The target is the CdiI immunity protein domain-containing protein from Comamonadaceae.

Target sequence: MRFELIDHLTKVYFGQDADILFGETGAEIMASYRESSTPAELAALRAEIADYLGSHDDVEAAFARDFPRDYIPEDFGTSAKQFLDSVLAAVQ

Starting minibinder sequence: MSRRERRAIRREVLRLLRSALEGRGMSPREITYILLHVRPLLNQMGDPEYVEFLKNLNKEFLNKLVESLAEIAKETMKDKKWYKIFERRAAR

All structures and outcomes below are computational predictions, and no binding was measured.

## Step 1: positions 28 and 80

Replacing P with K at binder position 28, in helix 2, and K to R at loop position 80 was predicted to boost binding. Neither original residue had a steady target contact, nor did K28. R80, however, formed a salt bridge with target E41, hydrogen-bonded to the backbone of target S36 and lay against S37. Its broad guanidinium group, able to serve several acceptors at once, was the likelier source of the gain. Both replacements entered the running best.

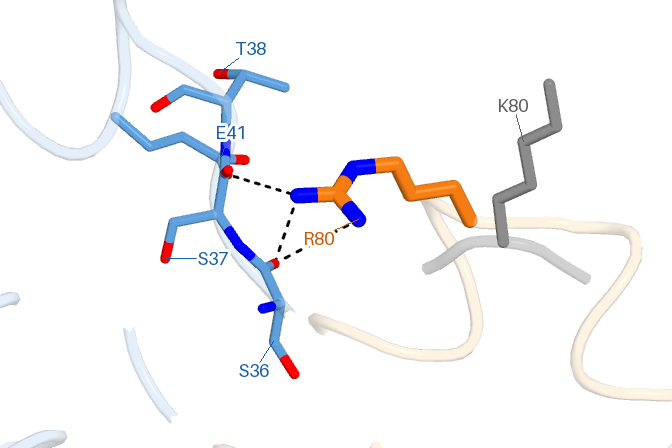
K to R at binder position 80, with the old side chain in gray, the new one in orange and target S36, S37, T38 and E41 in blue. Throughout, dashed lines are the polar contacts of just the one model drawn; the text goes by what most predictions agree on, which may be fewer bonds.

## Step 2: positions 11 and 87

With R to N at position 11 and E to Y at position 87, predicted binding was much weaker. Binder R11, in helix 1, had formed salt bridges with target D17 and D19 and rested on I20, while E87, in helix 5, had hydrogen-bonded to target Y13. The variant could not be placed reliably, so its contacts were unknown, although a short, neutral asparagine cannot form salt bridges. The running best was retained.

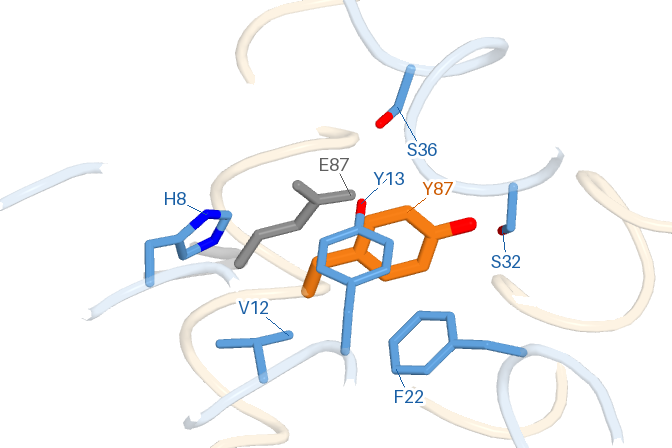
E to Y at binder position 87, with target H8, V12, Y13 and S36.

## Step 3: positions 15 and 35

R to E at position 15, combined with L to E at position 35, was predicted to be strongly deleterious. Binder R15 (helix 1) and L35 (helix 2) had packed against target I20 and L21, respectively. No trustworthy binding arrangement emerged. Carboxylates probably suited neither these hydrophobic residues nor the nearby target aspartates, and both replacements were discarded.

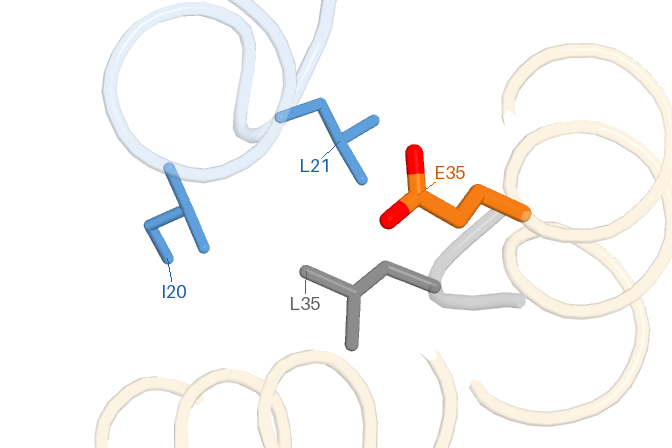
L to E at binder position 35, with target I20 and L21.

## Step 4: positions 22 and 88

The variant with E to K at position 22 and R to E at position 88 was a far better predicted binder. Position 22, in helix 1, made no steady contact before or after. In helix 5, R88 had paired with target E4 and leaned on H8, whereas E88 hydrogen-bonded to H8. Binder R10 also gained a hydrogen bond to target Q16. A carboxylate may be the better partner for this histidine, but these modest changes did not fully explain so large a gain. This variant became the running best.

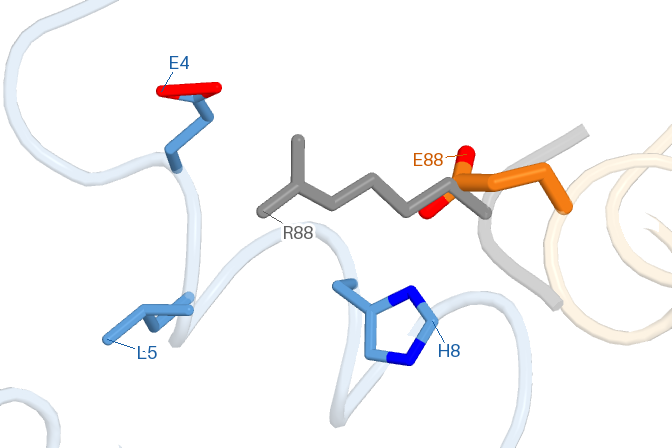
R to E at binder position 88, with target E4, L5 and H8.

## Step 5: positions 80 and 84

R to Y at position 80 and K to Y at position 84 were together predicted to diminish binding sharply. Binder R80 had engaged target S36 and E41, while K84, in helix 5, had only grazed the target. Neither tyrosine held a contact, and the binder shifted. Removing positive charge beside target E41 was a plausible cause. The pair was rejected.

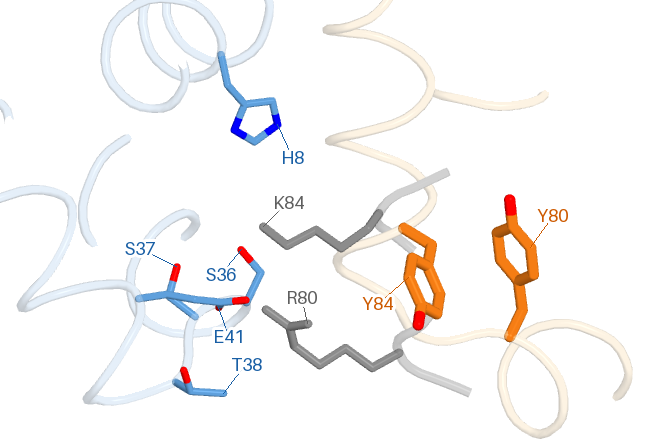
R to Y at binder position 80 and K to Y at position 84, with target H8, S36 and E41.

## Step 6: positions 8, 9 and 83

A design combining A to Y at position 8, I to Y at position 9 and Y to R at position 83 was expected to be a stronger binder. Positions 8 and 9, in helix 1, stayed out of steady contact. In helix 5, Y83 had merely packed against target S36. R83 kept that packing and added a hydrogen bond to the S36 backbone and a salt bridge with target E41. This suggested that the site rewarded further positive charge, although the arginine was not tested alone. All three replacements were carried into the running best.

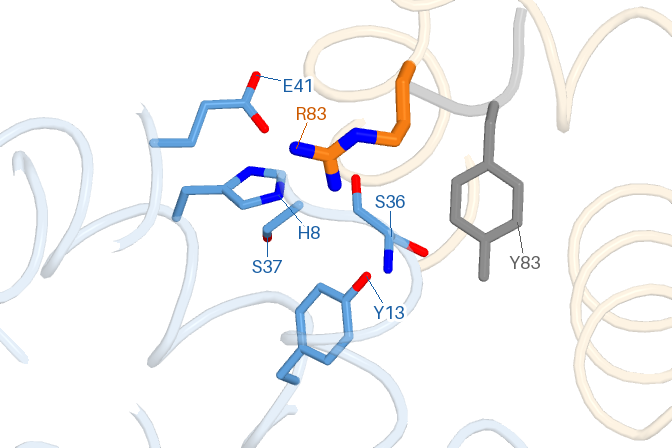
Y to R at binder position 83, with target Y13, S36, S37 and E41.

## Step 7: positions 26, 52 and 84

M to L at position 26, E to A at position 52 and K to R at position 84 were predicted to be neutral as a set. Positions 26 (a loop) and 52 (helix 3) had no steady contacts in either form. Binder R84 preserved the lysine's packing on target H8, reached L5 and formed a salt bridge with E4. These additions brought no evident net benefit, perhaps because exposed salt bridges compete with water. The running best was unchanged.

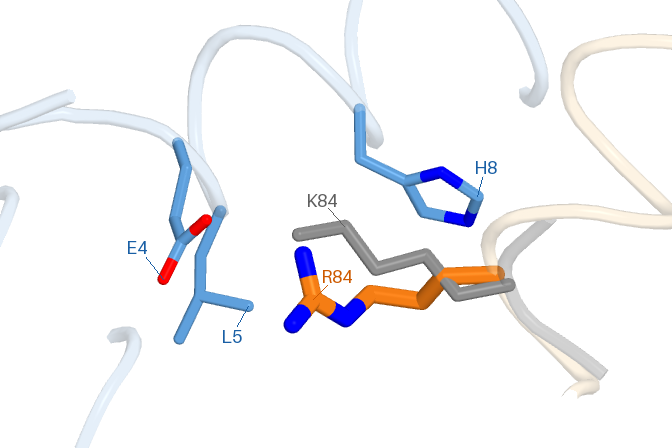
K to R at binder position 84, with target E4, L5 and H8.

## Step 8: positions 80 and 88

Predicted binding was weaker after R to N at position 80 and E to S at position 88. In the running best, R80 bound target S36 and E41, and E88 hydrogen-bonded to target H8 while packing against H8, K11 and V12. Neither new residue maintained a contact. Both were polar, but presumably too short, and they lacked the original charges. Neither was kept.

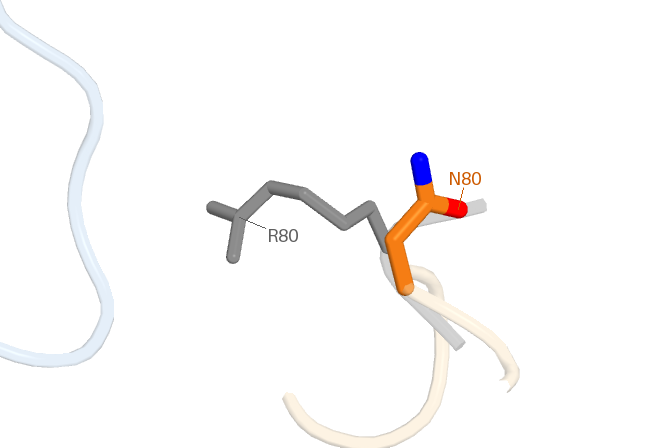
R to N at binder position 80, with the old binder overlaid on the new pose and no target residue near enough to draw.

## Step 9: positions 18, 36 and 39

R to Y at position 18, L to S at position 36 and R to K at position 39 gave a much poorer predicted binder. R18, in helix 1, had hydrogen-bonded to the backbone of target I20, but Y18 only brushed I20 and L21. In helix 2, the small, polar serine lost the leucine's packing against target L21 and F22. Binder K39 contacted target Q16 instead of pairing with D17, so retaining the charge did not retain the salt bridge. Any of these losses could have contributed, and the variant was dropped.

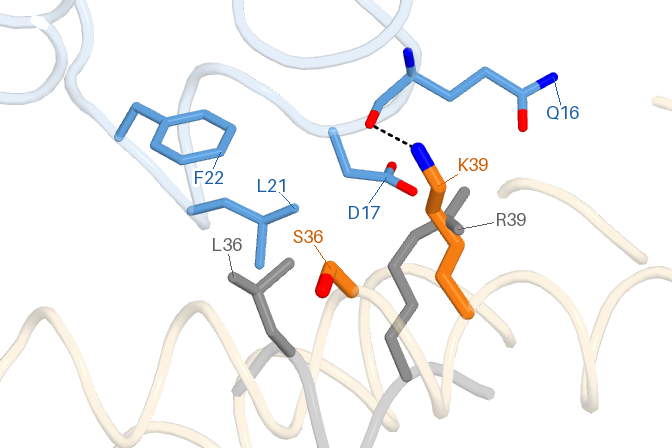
L to S at binder position 36 and R to K at position 39, with target Q16, D17, L21 and F22.

## Step 10: positions 10, 18 and 88

A large drop in predicted binding followed R to Q at position 10, R to E at position 18 and E to K at position 88. R10, in helix 1, had bonded to target Q16 and formed a salt bridge with D17, whereas Q10 only hydrogen-bonded to D17. Binder E18, unable to donate a hydrogen bond, lost its hold on the backbone of target I20. Binder K88 made no steady contact, possibly being repelled by target K11. The running best stood.

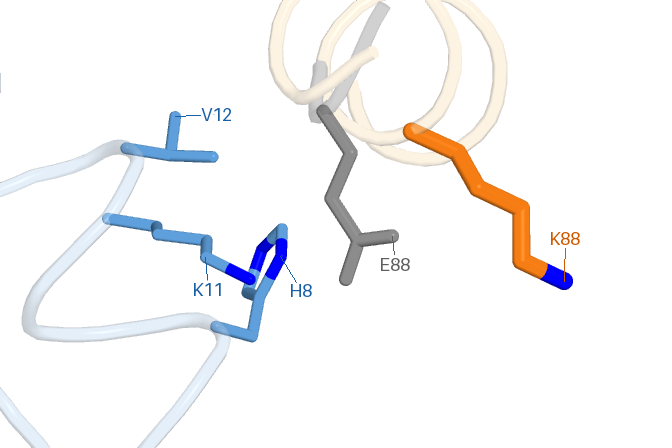
E to K at binder position 88, with target H8, K11 and V12.

## Step 11: positions 39 and 83

R to A at position 39 with R to W at position 83 was predicted to diminish binding greatly. Alanine gave up the salt bridge with target D17. Tryptophan still lay against target S36 but lost the backbone hydrogen bond and the salt bridge with E41. Like the original tyrosine, it offered packing where charge appeared more useful. Neither replacement was adopted.

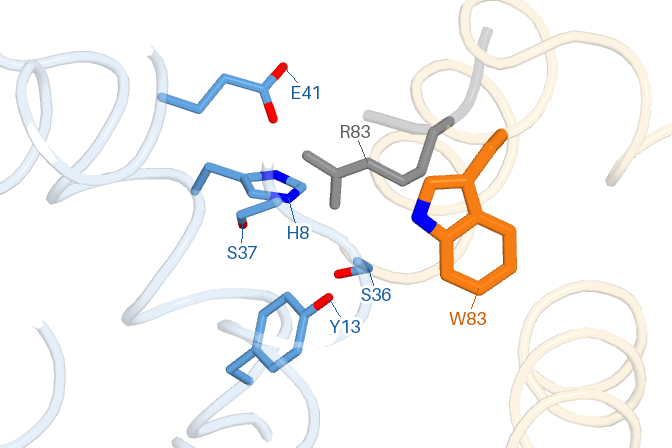
R to W at binder position 83, with target Y13, S36, S37 and E41.

## Step 12: positions 18, 88 and 91

The combination of R to Y at position 18, E to L at position 88 and A to I at position 91 was expected to be a far weaker binder. Y18 again lacked the bond to the backbone of target I20, and L88 lost the glutamate's contacts. In helix 5, I91 extended the alanine's packing on target V12 to H8. The binder shifted, and this extra hydrophobic contact apparently could not offset the lost polar ones. The set was discarded.

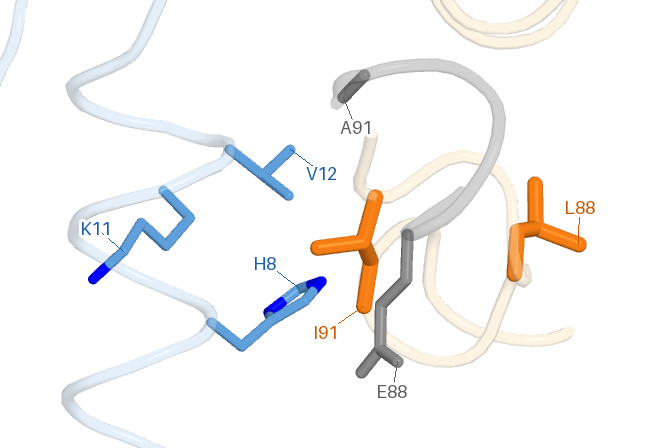
E to L at binder position 88 and A to I at position 91, with target H8, K11 and V12 and the old binder overlaid on the new pose.

## Step 13: positions 10, 80 and 87

R to M at position 10, R to Q at position 80 and E to D at position 87 were jointly predicted to be highly deleterious. None of the new residues held a contact, and the binder moved. The arginines' salt bridges with target D17 and E41 disappeared, as did the hydrogen bonds from binder E87 to target H8 and Y13. Aspartate kept the charge but may have lacked the reach. The running best remained in place.

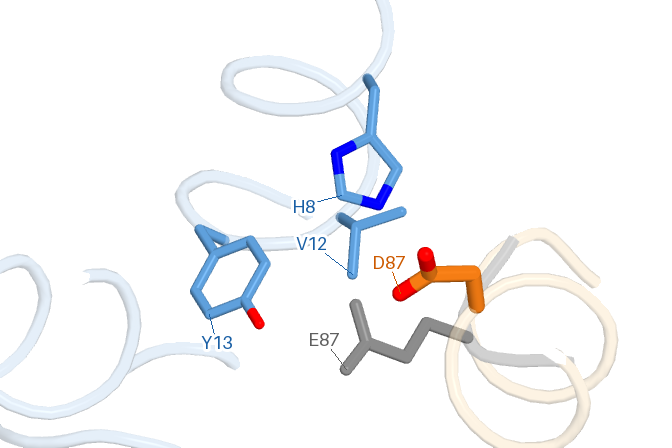
E to D at binder position 87, with target H8, V12 and Y13.

## Step 14: positions 73 and 76

A to L at position 73 and T to Y at position 76 left predicted binding essentially unchanged. Both sat in helix 4, without steady target contacts before or after. Some contacts elsewhere were exchanged, but added bulk away from the interface seemed to matter little. The replacements were not carried forward.

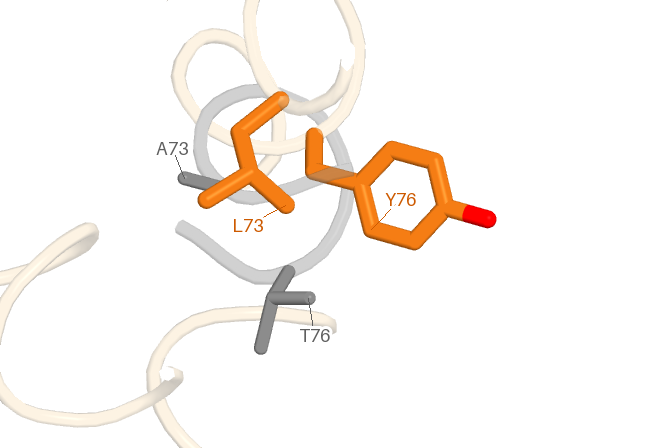
A to L at binder position 73 and T to Y at position 76, with no target residue near enough to draw.

## Step 15: positions 11, 29 and 80

With R to A at position 11, R to G at position 29 and R to I at position 80, the design was a far poorer predicted binder. A11 and I80 scarcely reached the target and could not form salt bridges. R29, in helix 2, had lain against target E35 and hydrogen-bonded to S36, while glycine did neither. The binder shifted, and its R83 also lost target E41, consistent with these arginines jointly holding it in position. The variant was rejected.

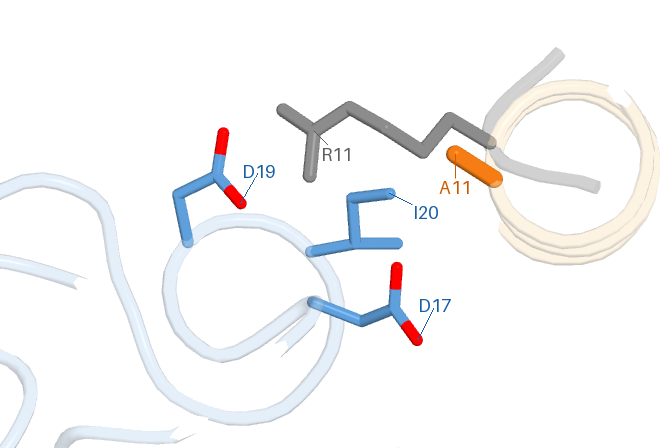
R to A at binder position 11, with target D17, D19 and I20.

## Step 16: positions 83 and 88

Predicted binding was much weaker with R to Y at position 83 and E to P at position 88. The restored tyrosine made only glancing contact with target S36 and lost the link to E41. Proline touched target H8 without hydrogen-bonding to it and may also have distorted helix 5. The binder was displaced, and the running best was kept.

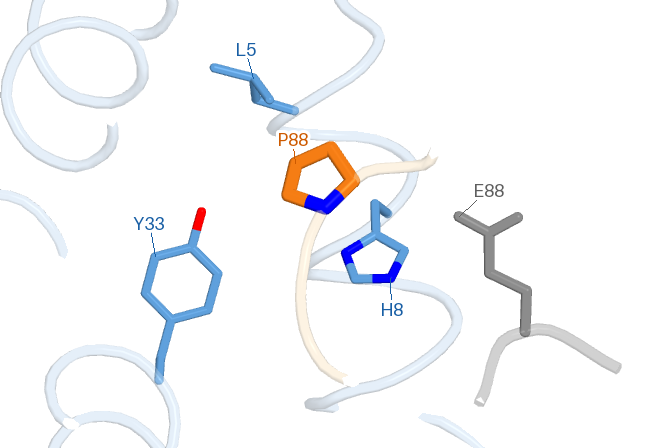
E to P at binder position 88, with target L5, H8 and Y33 and the old binder overlaid on the new pose.

## Step 17: positions 15, 84 and 88

R to W at position 15, K to W at position 84 and E to Y at position 88 were predicted to diminish binding. W15 kept the packing on target I20 and reached E24, while W84 spread from target H8 onto E4 and L5. Binder Y88 hydrogen-bonded to target D7 instead of H8 and no longer touched K11. Broader aromatic packing thus gave no advantage, possibly because it replaced charges that complemented the target. These replacements were not kept.

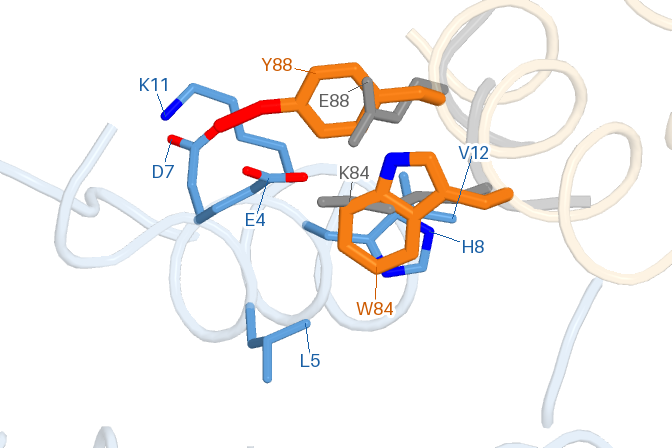
K to W at binder position 84 and E to Y at position 88, with target E4, L5, D7, H8, K11 and V12.

## Overall best design

The design from step 6 was the best overall, combining the replacements from steps 1, 4 and 6. It had a confidently modelled interface and was a far better predicted binder than the starting design.

Final sequence: MSRRERRYYRREVLRLLRSALKGRGMSKREITYILLHVRPLLNQMGDPEYVEFLKNLNKEFLNKLVESLAEIAKETMKDRKWRKIFEERAAR

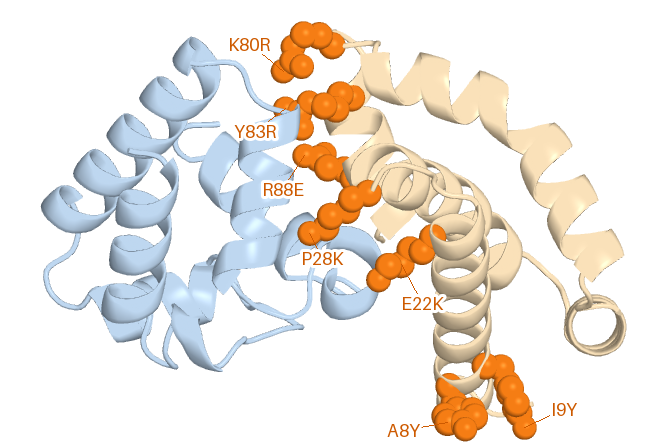
The final complex, with the target in pale blue, the binder in pale orange and side chains that differ from the start as orange spheres.

## What the predictions favored

Because replacements were always made in groups, the preferences at individual positions were inferred. Around the target's acidic D17 and D19, the predictions favored arginine at binder positions 10, 11 and 39, with R18 bonding to the backbone of target I20. The neighboring hydrophobic target residues I20, L21 and F22 were best matched by binder L14, L35 and L36, supported by R15 and T32.

At target S36 and E41, the predictions favored arginine at binder positions 80 and 83, which supplied both charge and hydrogen bonds to the backbone, with R29 also engaging S36. Around target H8, K11, V12 and Y13, they favored glutamate at binder positions 87 and 88, while position 84 appeared to accept lysine or arginine.

The predictions argued against shortening or neutralizing these charged side chains, reversing their charge, or trading them for aromatic bulk. They also disfavored acidic or small polar residues in place of the leucines facing target L21 and F22, and proline at binder position 88.